Shaping an antibody Fv against an XRE family transcriptional regulator

A protein surface that mixes charged and nonpolar groups poses two problems at once. Its hydrocarbon patches need close cover, while its charges need partners to replace the water that this cover displaces. The target here, an XRE family transcriptional regulator from Actinomycetes, presented such a surface across helices and loops.

Target sequence: MTNHPAVEQVASEVRAAMARKRKTANDLASVLKMSPHTAGSRLNAKVPFNVVEIDVIARWLDVDPATLLPSMQALAPSSPAGAA

Starting antibody: VH: EVQLQQSGAELVKPGASVKLSCTASGFSITNSFIHWVKQRPEKGLEWIGRIWVFSGSIKYDPKFQDKATITADTSSNTAYLQLSSLTSEDTAVYYCAGLLGNGLTYWGQGTTLTVSS VL: DIQMTQSPASLSASVGETVTITCRASGNIDKFLAWYQQKQGKSPQLLVYNAKNLADGVPSRFSGSGSGTQYSLKINSLQPEDFGSYYCQHYIEAPNTFGGGTKLEIK

Predicted complex (target, then binder):
Amino acid sequence: MTNHPAVEQVASEVRAAMARKRKTANDLASVLKMSPHTAGSRLNAKVPFNVVEIDVIARWLDVDPATLLPSMQALAPSSPAGAA
Amino acid sequence: EVQLQQSGAELVKPGASVKLSCTASGFSITNSFIHWVKQRPEKGLEWIGRIWVFSGSIKYDPKFQDKATITADTSSNTAYLQLSSLTSEDTAVYYCAGLLGNGLTYWGQGTTLTVSS
Amino acid sequence: DIQMTQSPASLSASVGETVTITCRASGNIDKFLAWYQQKQGKSPQLLVYNAKNLADGVPSRFSGSGSGTQYSLKINSLQPEDFGSYYCQHYIEAPNTFGGGTKLEIK
């Protein structure tokens, strides 16, 4: 199943923020209280992050949640909306 | 079409308080950020603060921490900016803007506040 | 808090010229920078987000560049409708401060 551009944008931004803060996929799994497999699915944009997960991640990484959320461009008419 | 519609101009006396509103149409603010921006005559833009309506998380620029109060009401799809202890320094146009990450895509038309004795 | 230093404060140019406006951040803002245009008496409008991405409906004569702490907005072949004020803003963290602005006037 092909993911929406917004789902990939969010996953890409989370991966980038984690890299800047030197956090691993296992760290993410721990913070979100999920298995490494389930966390990996989010990081690879197989499953979208939801807004609760984004809020937790932003606090964990000490970044503004707006840097992790999709742009309005990713939600434009040519880009289907996805869960954040 | 997404629009942010702001309340009308206000003429108030020093020492009073005022509450400005920003109502979204064409979009629910439930998961949105609403930002407030001040622009004094012949001056640049100043970021006041923002609310992430979903979480209730509010951030202010420290210079506005004791001046401004940002709230939102999802049932009316409206965000508010309350300004207290008004002085002539508060005379400005106030904008609301949002709605998601990565830049302020939508802006209200602005509300002119005049504080005059 | 991260401060944005925008230059020049004012700029005179003729239709058809190319101009560049710059913003310097006091700390790394990692692409989280927007550019806005404000015409007199109007609300600001988003031109560029994430340093380099044009917002919908923005002409290709506008382009953003930069990384880290140094960012630029370039306007090629100025048109009459491009005159007005321009602002940068970072949003890596609160406060999401604006640059001081650049007033672009007809020479």

All structures were modelled, and every statement about binding is a prediction drawn from those models, with nothing measured. Antibody residues are labelled VH or VL and numbered sequentially along each chain; unlabelled residues belong to the target. Each step was compared with its parent, the best design up to that point.

The first step changed VL Tyr49 to His, at a framework position that rested against Ser71 and Gln73. The change was predicted to be neutral and was not kept. The smaller ring only grazed those two residues, suggesting that close contact there contributed little.

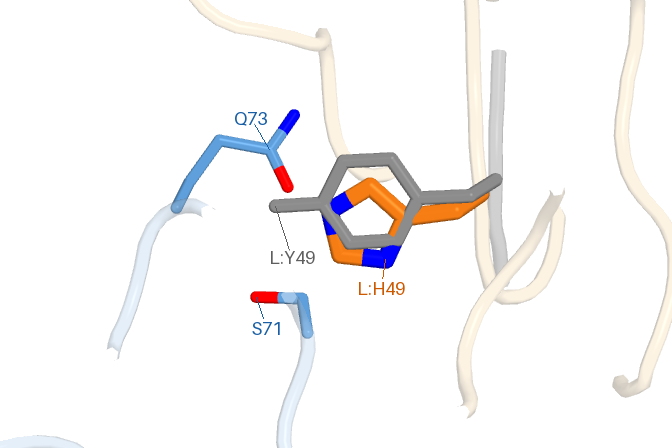
VL Tyr49 to His beside Ser71 and Gln73, with the old side chain gray, the new one orange and target residues blue. These views use one predicted model apiece and draw its polar contacts as dashes; the text follows the consensus of the predictions, so the two can differ.

The second step combined VH Ser55 to Asp with VL Phe32 to Met. The serine lay at the fringe of Asp55, and the phenylalanine leaned on Thr67. The pair was predicted to be severely damaging and was dropped. No reliable binding arrangement emerged. Repulsion between two aspartates and loss of a flat ring were both plausible causes, but could not be separated.

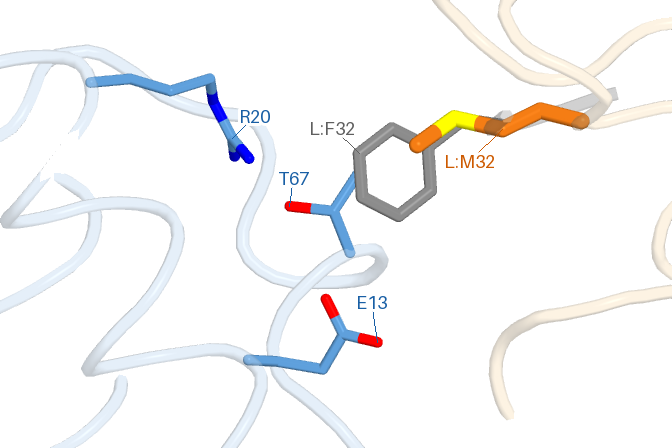
VL Phe32 to Met, shown with Glu13, Arg20 and Thr67.

Next came VH Asn31 to Tyr together with VH Phe33 to Leu. The asparagine scarcely reached Val51, while the phenylalanine covered Pro65, Ala66 and Leu69. The modelled interaction became much stronger, and this design became the parent. The tyrosine now lay against Val51, and the leucine retained Ala66 and Leu69. VH Trp52 gained Ile54, and backbone hydrogen bonds joined VH Asn102 to Ala66 and VL Ile92 to Asp64. Redistributing bulk may have let the loops seat more closely, although neither change could be credited alone.

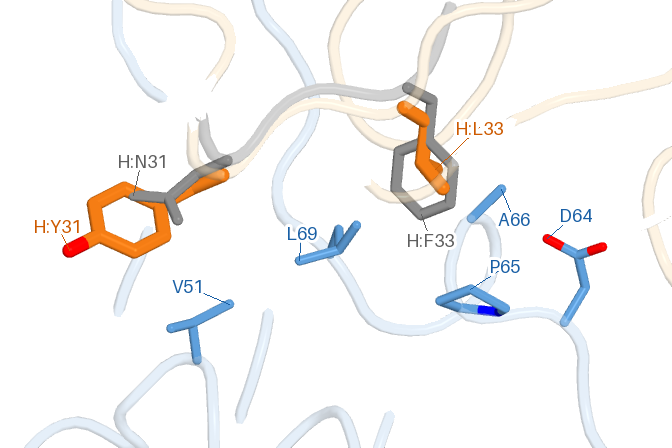
VH Asn31 to Tyr and VH Phe33 to Leu, with Val51, Asp64, Pro65, Ala66 and Leu69.

VH Trp52 to Met replaced a CDR-H2 ring that spanned Val51, Ile54, Asp55, Pro65 and Leu69. The variant ranked far lower and was discarded. The model could not place it on the target with confidence. A slender, flexible side chain presumably could not cover this largely nonpolar patch as the broad, rigid indole had.

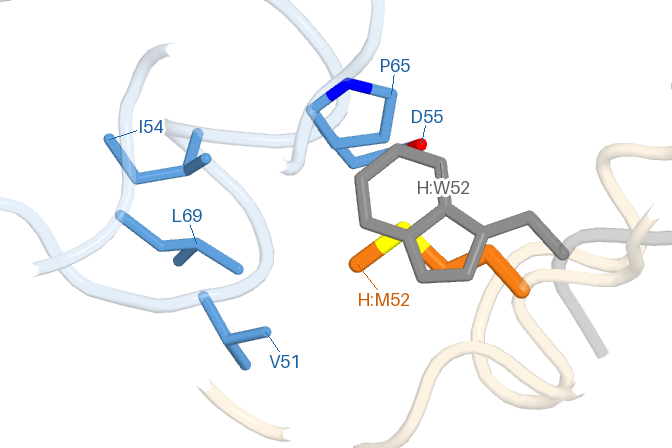
VH Trp52 to Met among Val51, Ile54, Asp55, Pro65 and Leu69.

Further along that loop, VH Ser57 to Trp altered a residue that only brushed Arg59. This was predicted to be beneficial and was carried forward. The indole settled against Ala58, Arg59 and Pro65, and the antibody shifted. VH Ser55 formed hydrogen bonds with Asp55 and Arg59, and VH Lys59 formed a salt bridge with Asp62, while contacts with Leu69, Pro70 and Met72 were lost. Covering the nonpolar parts of this helical surface, with new polar bonds alongside, apparently outweighed those losses.

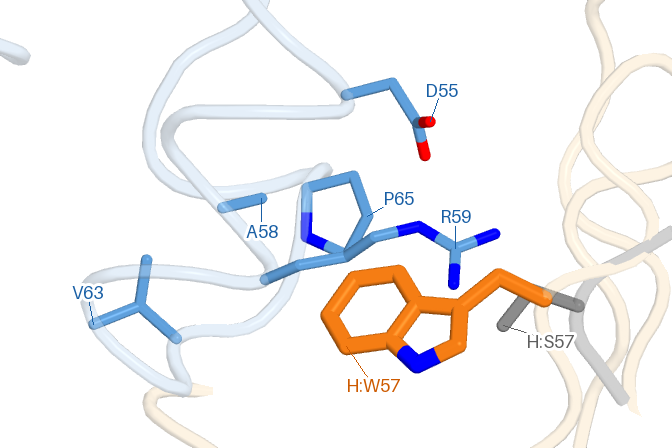
VH Ser57 to Trp beside Asp55, Ala58, Arg59, Val63 and Pro65.

VH Gly98 to Ser added a small side chain at the base of CDR-H3, where the glycine had no lasting contact with the target. It was predicted to be tolerated, without gain, so the parent stood. The serine found no partner on the target either.

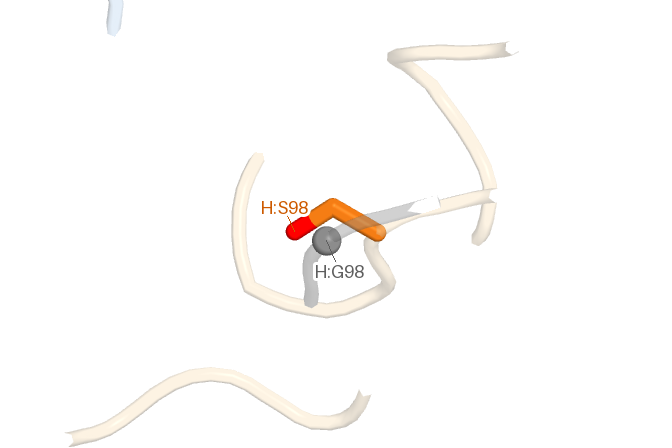
VH Gly98 to Ser, with no target residue near enough to be drawn.

In CDR-L3, VL Tyr91 to Phe removed the hydroxyl from a ring lying lightly against Asp64, Ala66 and Thr67. The modelled interaction weakened, and the tyrosine stayed. Phenylalanine still skimmed Asp64 and Thr67 but no longer Ala66. The hydroxyl may have suited these polar surroundings, although no specific hydrogen bond accounted for the difference.

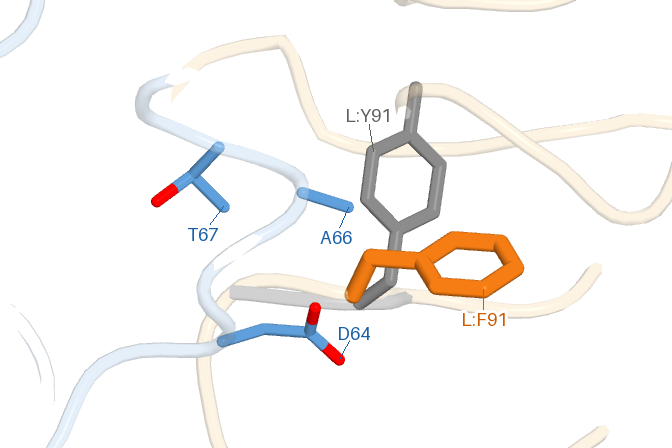
VL Tyr91 to Phe near Asp64, Ala66 and Thr67.

VH Leu99 to Val shortened a CDR-H3 side chain that pressed on Ala66. The change was predicted to improve binding, giving a new parent. Valine made only glancing contact with Ala66, but VL Tyr91 now sat firmly on Thr67. Removing a little bulk may have allowed the neighbouring loop to approach the target.

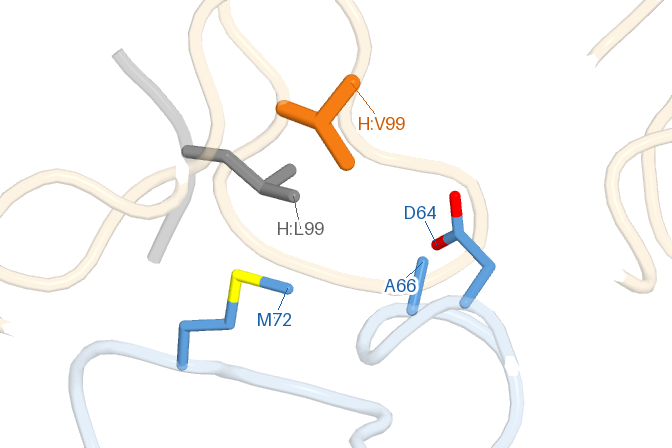
VH Leu99 to Val, shown with Asp64, Ala66 and Met72.

Another step joined VH Leu33 to Gly with VH Ser55 to His. In this parent the leucine covered Pro65 and Ala66, and the serine was hydrogen bonded to Asp55 and Arg59. The combination was predicted to be highly deleterious and was abandoned. It yielded no dependable model of the complex. Glycine could have left a cavity, or histidine could have crowded a tight polar site, or both.

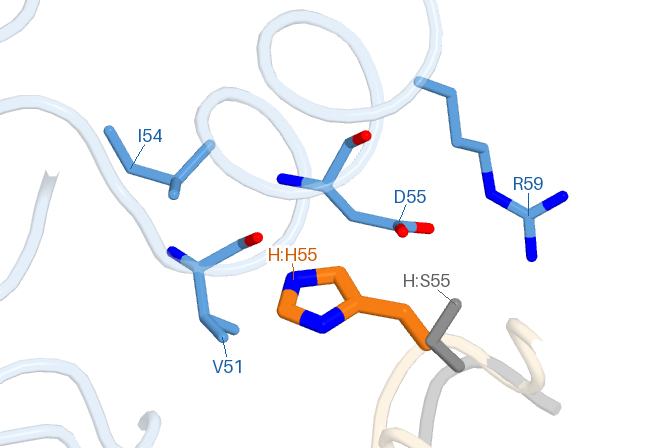
VH Ser55 to His, overlaid on the parent's pose, with Val51, Ile54, Asp55 and Arg59.

VH Leu100 to Tyr enlarged a CDR-H3 residue that by then made no consistent contact with the target. The variant ranked lower and was set aside. The tyrosine reached Met72 and Leu75, VH Arg50 paired with Asp64, and VH Asn102 bonded to the backbone of Ala66, but VL Tyr91 lost its seat on Thr67. The added contacts may have come at the expense of a better fit elsewhere.

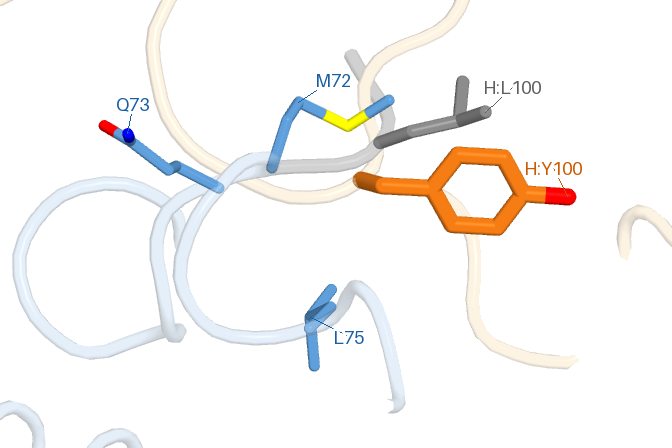
VH Leu100 to Tyr beside Met72, Gln73 and Leu75.

VL Tyr91 to Leu revisited the ring that now rested on Thr67. This was predicted to impair binding and was not adopted. Leucine made only slight contact with Asp64 and Thr67, and new VH contacts with Met72, Gln73 and Leu75 did not compensate. Since phenylalanine had also fallen short, the position seemed to favor the whole phenol, ring and hydroxyl together.

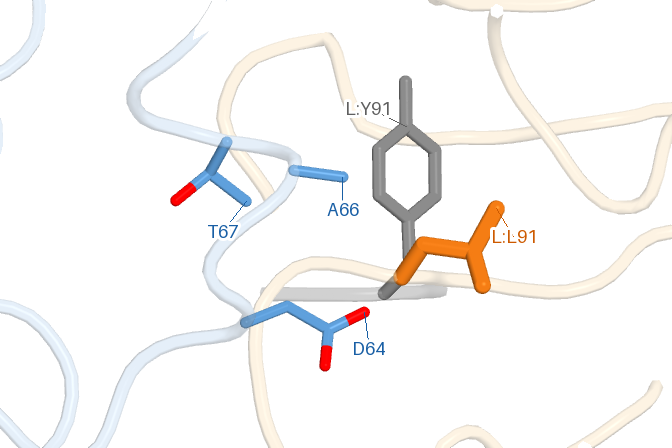
VL Tyr91 to Leu near Asp64, Ala66 and Thr67.

VH Ser32 to Tyr introduced a ring in CDR-H1, where the serine had no regular partner on the target. Predicted binding declined, and the serine was retained. The tyrosine found no partner either. VH Arg50 gained a salt bridge with Asp64 while VL Tyr91 lost its hold on Thr67, hinting at an indirect disturbance that the local contacts did not explain.

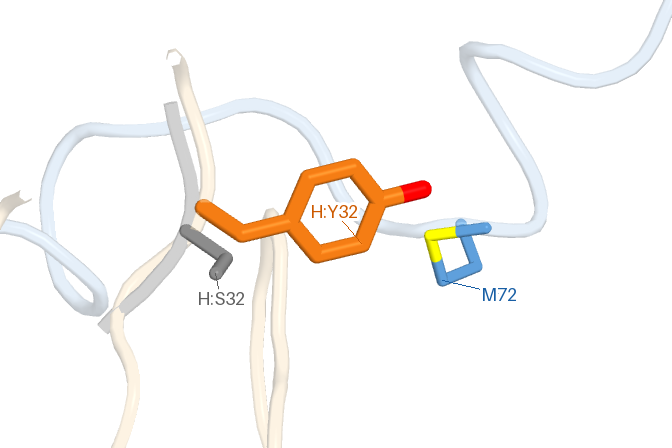
VH Ser32 to Tyr, shown with Met72.

In CDR-L1, VL Asp30 to Asn neutralized a side chain that lay against Arg20 and formed a salt bridge with it. The change was predicted to be deleterious and was rejected. Asparagine kept the contact but lost the bridge. With the shape nearly unchanged, the missing charge was the likely cause.

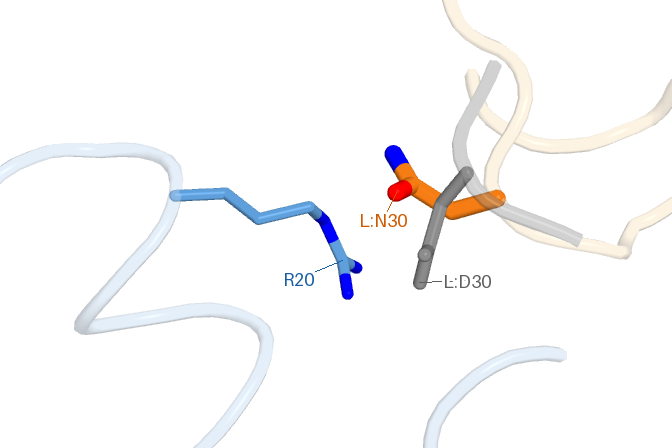
VL Asp30 to Asn facing Arg20.

VH Tyr31 to Phe was then paired with VL Ile92 to Ser. The tyrosine covered Val51, and the isoleucine's backbone bonded to that of Asp64. The design ranked far below the parent, which remained in place. Both contacts survived, but the antibody shifted, losing the fit of VL Tyr91 on Thr67 while gaining contacts with Asp64, Leu69 and Met72. Either the hydroxyl or the branched hydrocarbon may have helped hold the earlier orientation.

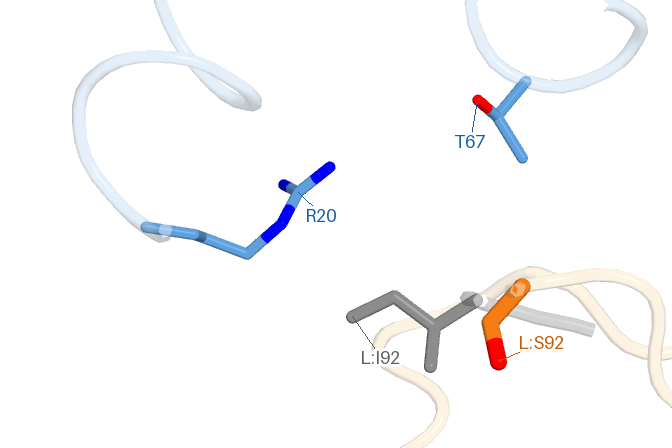
VL Ile92 to Ser, shown with Arg20 and Thr67.

VL Phe32 to Thr shrank the CDR-L1 residue that leaned on Thr67. It was predicted to be strongly damaging and was not kept. Threonine still touched Thr67, but the adjacent VL Lys31 lost its salt bridge with Glu13. The ring probably supported the loop as well as covering the target, a reading consistent with the earlier design containing methionine here.

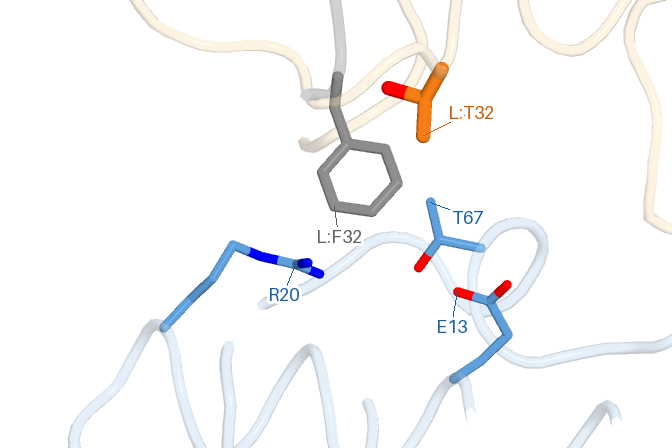
VL Phe32 to Thr with Glu13, Arg20 and Thr67.

VH Tyr31 to Asp and VL Ile92 to Asn together replaced the ring on Val51 and the residue whose backbone bonded to Asp64. The modelled interaction became much weaker, and both changes were dropped. The backbone bond persisted, but the aspartate touched Met72 instead of Val51, VH Trp52 lost Ile54, and VL Tyr91 slipped from Thr67. A carboxylate would suit valine poorly, yet both designs with a polar residue at VL position 92 had fared badly, so the cause remained unresolved.

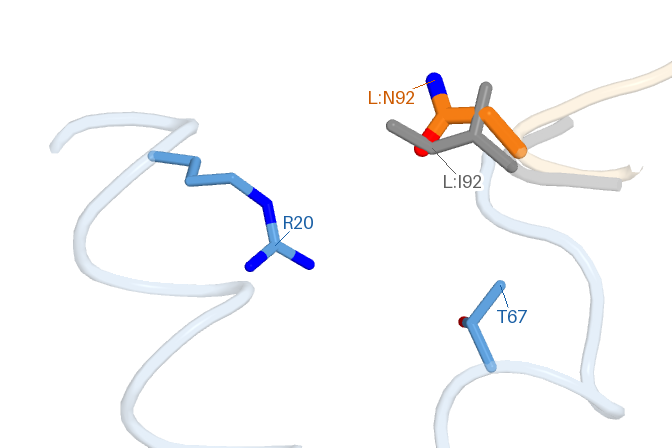
VL Ile92 to Asn, shown with Arg20 and Thr67.

The best design overall carried four VH changes: Asn31 to Tyr, Phe33 to Leu, Ser57 to Trp and Leu99 to Val. It ranked far above the starting antibody, and its interface was modelled with confidence.

Final antibody: VH: EVQLQQSGAELVKPGASVKLSCTASGFSITYSLIHWVKQRPEKGLEWIGRIWVFSGWIKYDPKFQDKATITADTSSNTAYLQLSSLTSEDTAVYYCAGVLGNGLTYWGQGTTLTVSS VL: DIQMTQSPASLSASVGETVTITCRASGNIDKFLAWYQQKQGKSPQLLVYNAKNLADGVPSRFSGSGSGTQYSLKINSLQPEDFGSYYCQHYIEAPNTFGGGTKLEIK

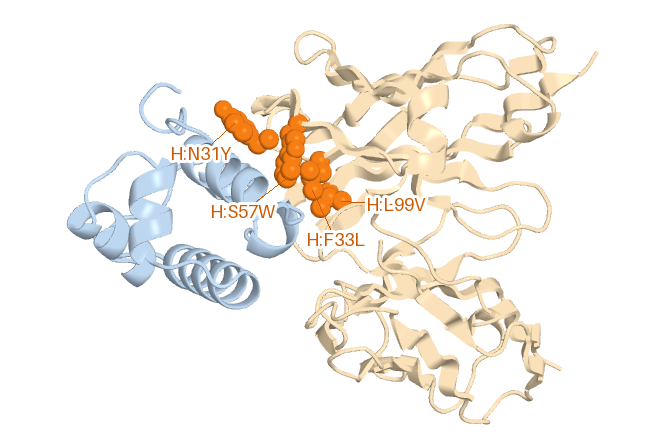
The whole final complex, with the target pale blue, the antibody pale orange and the changed side chains as orange spheres.

The predictions favored broad aromatic cover on the helical surface: VH Trp52 over Ile54, Asp55 and Pro65, VH Trp57 over Ala58, Arg59 and Pro65, and VH Tyr31 and VH Phe54 on Val51. Near Ala66 they favored modest aliphatic side chains, VH Leu33 and VH Val99, and at Thr67 the rings of VL Phe32 and VL Tyr91. Small, polar VH Ser55 bonded to Asp55 and Arg59, and VL Ile92 met Asp64 backbone to backbone, although the side-chain preferences of these two, like those of VH positions 31 and 33, rested on paired changes.

Complementary charges completed the modelled interface: VL Asp30 with Arg20, VL Lys31 with Glu13, VL Glu93 with Lys21 and VH Lys59 with Asp62. Only the first was tested directly. The predictions argued against shrinking the rings at VH position 52 or VL positions 32 and 91, removing the hydroxyl of VL Tyr91, neutralizing the partner of Arg20, or adding tyrosine at VH positions 32 and 100. Extra contact around Met72 to Leu75 did not make up for a looser fit at Thr67.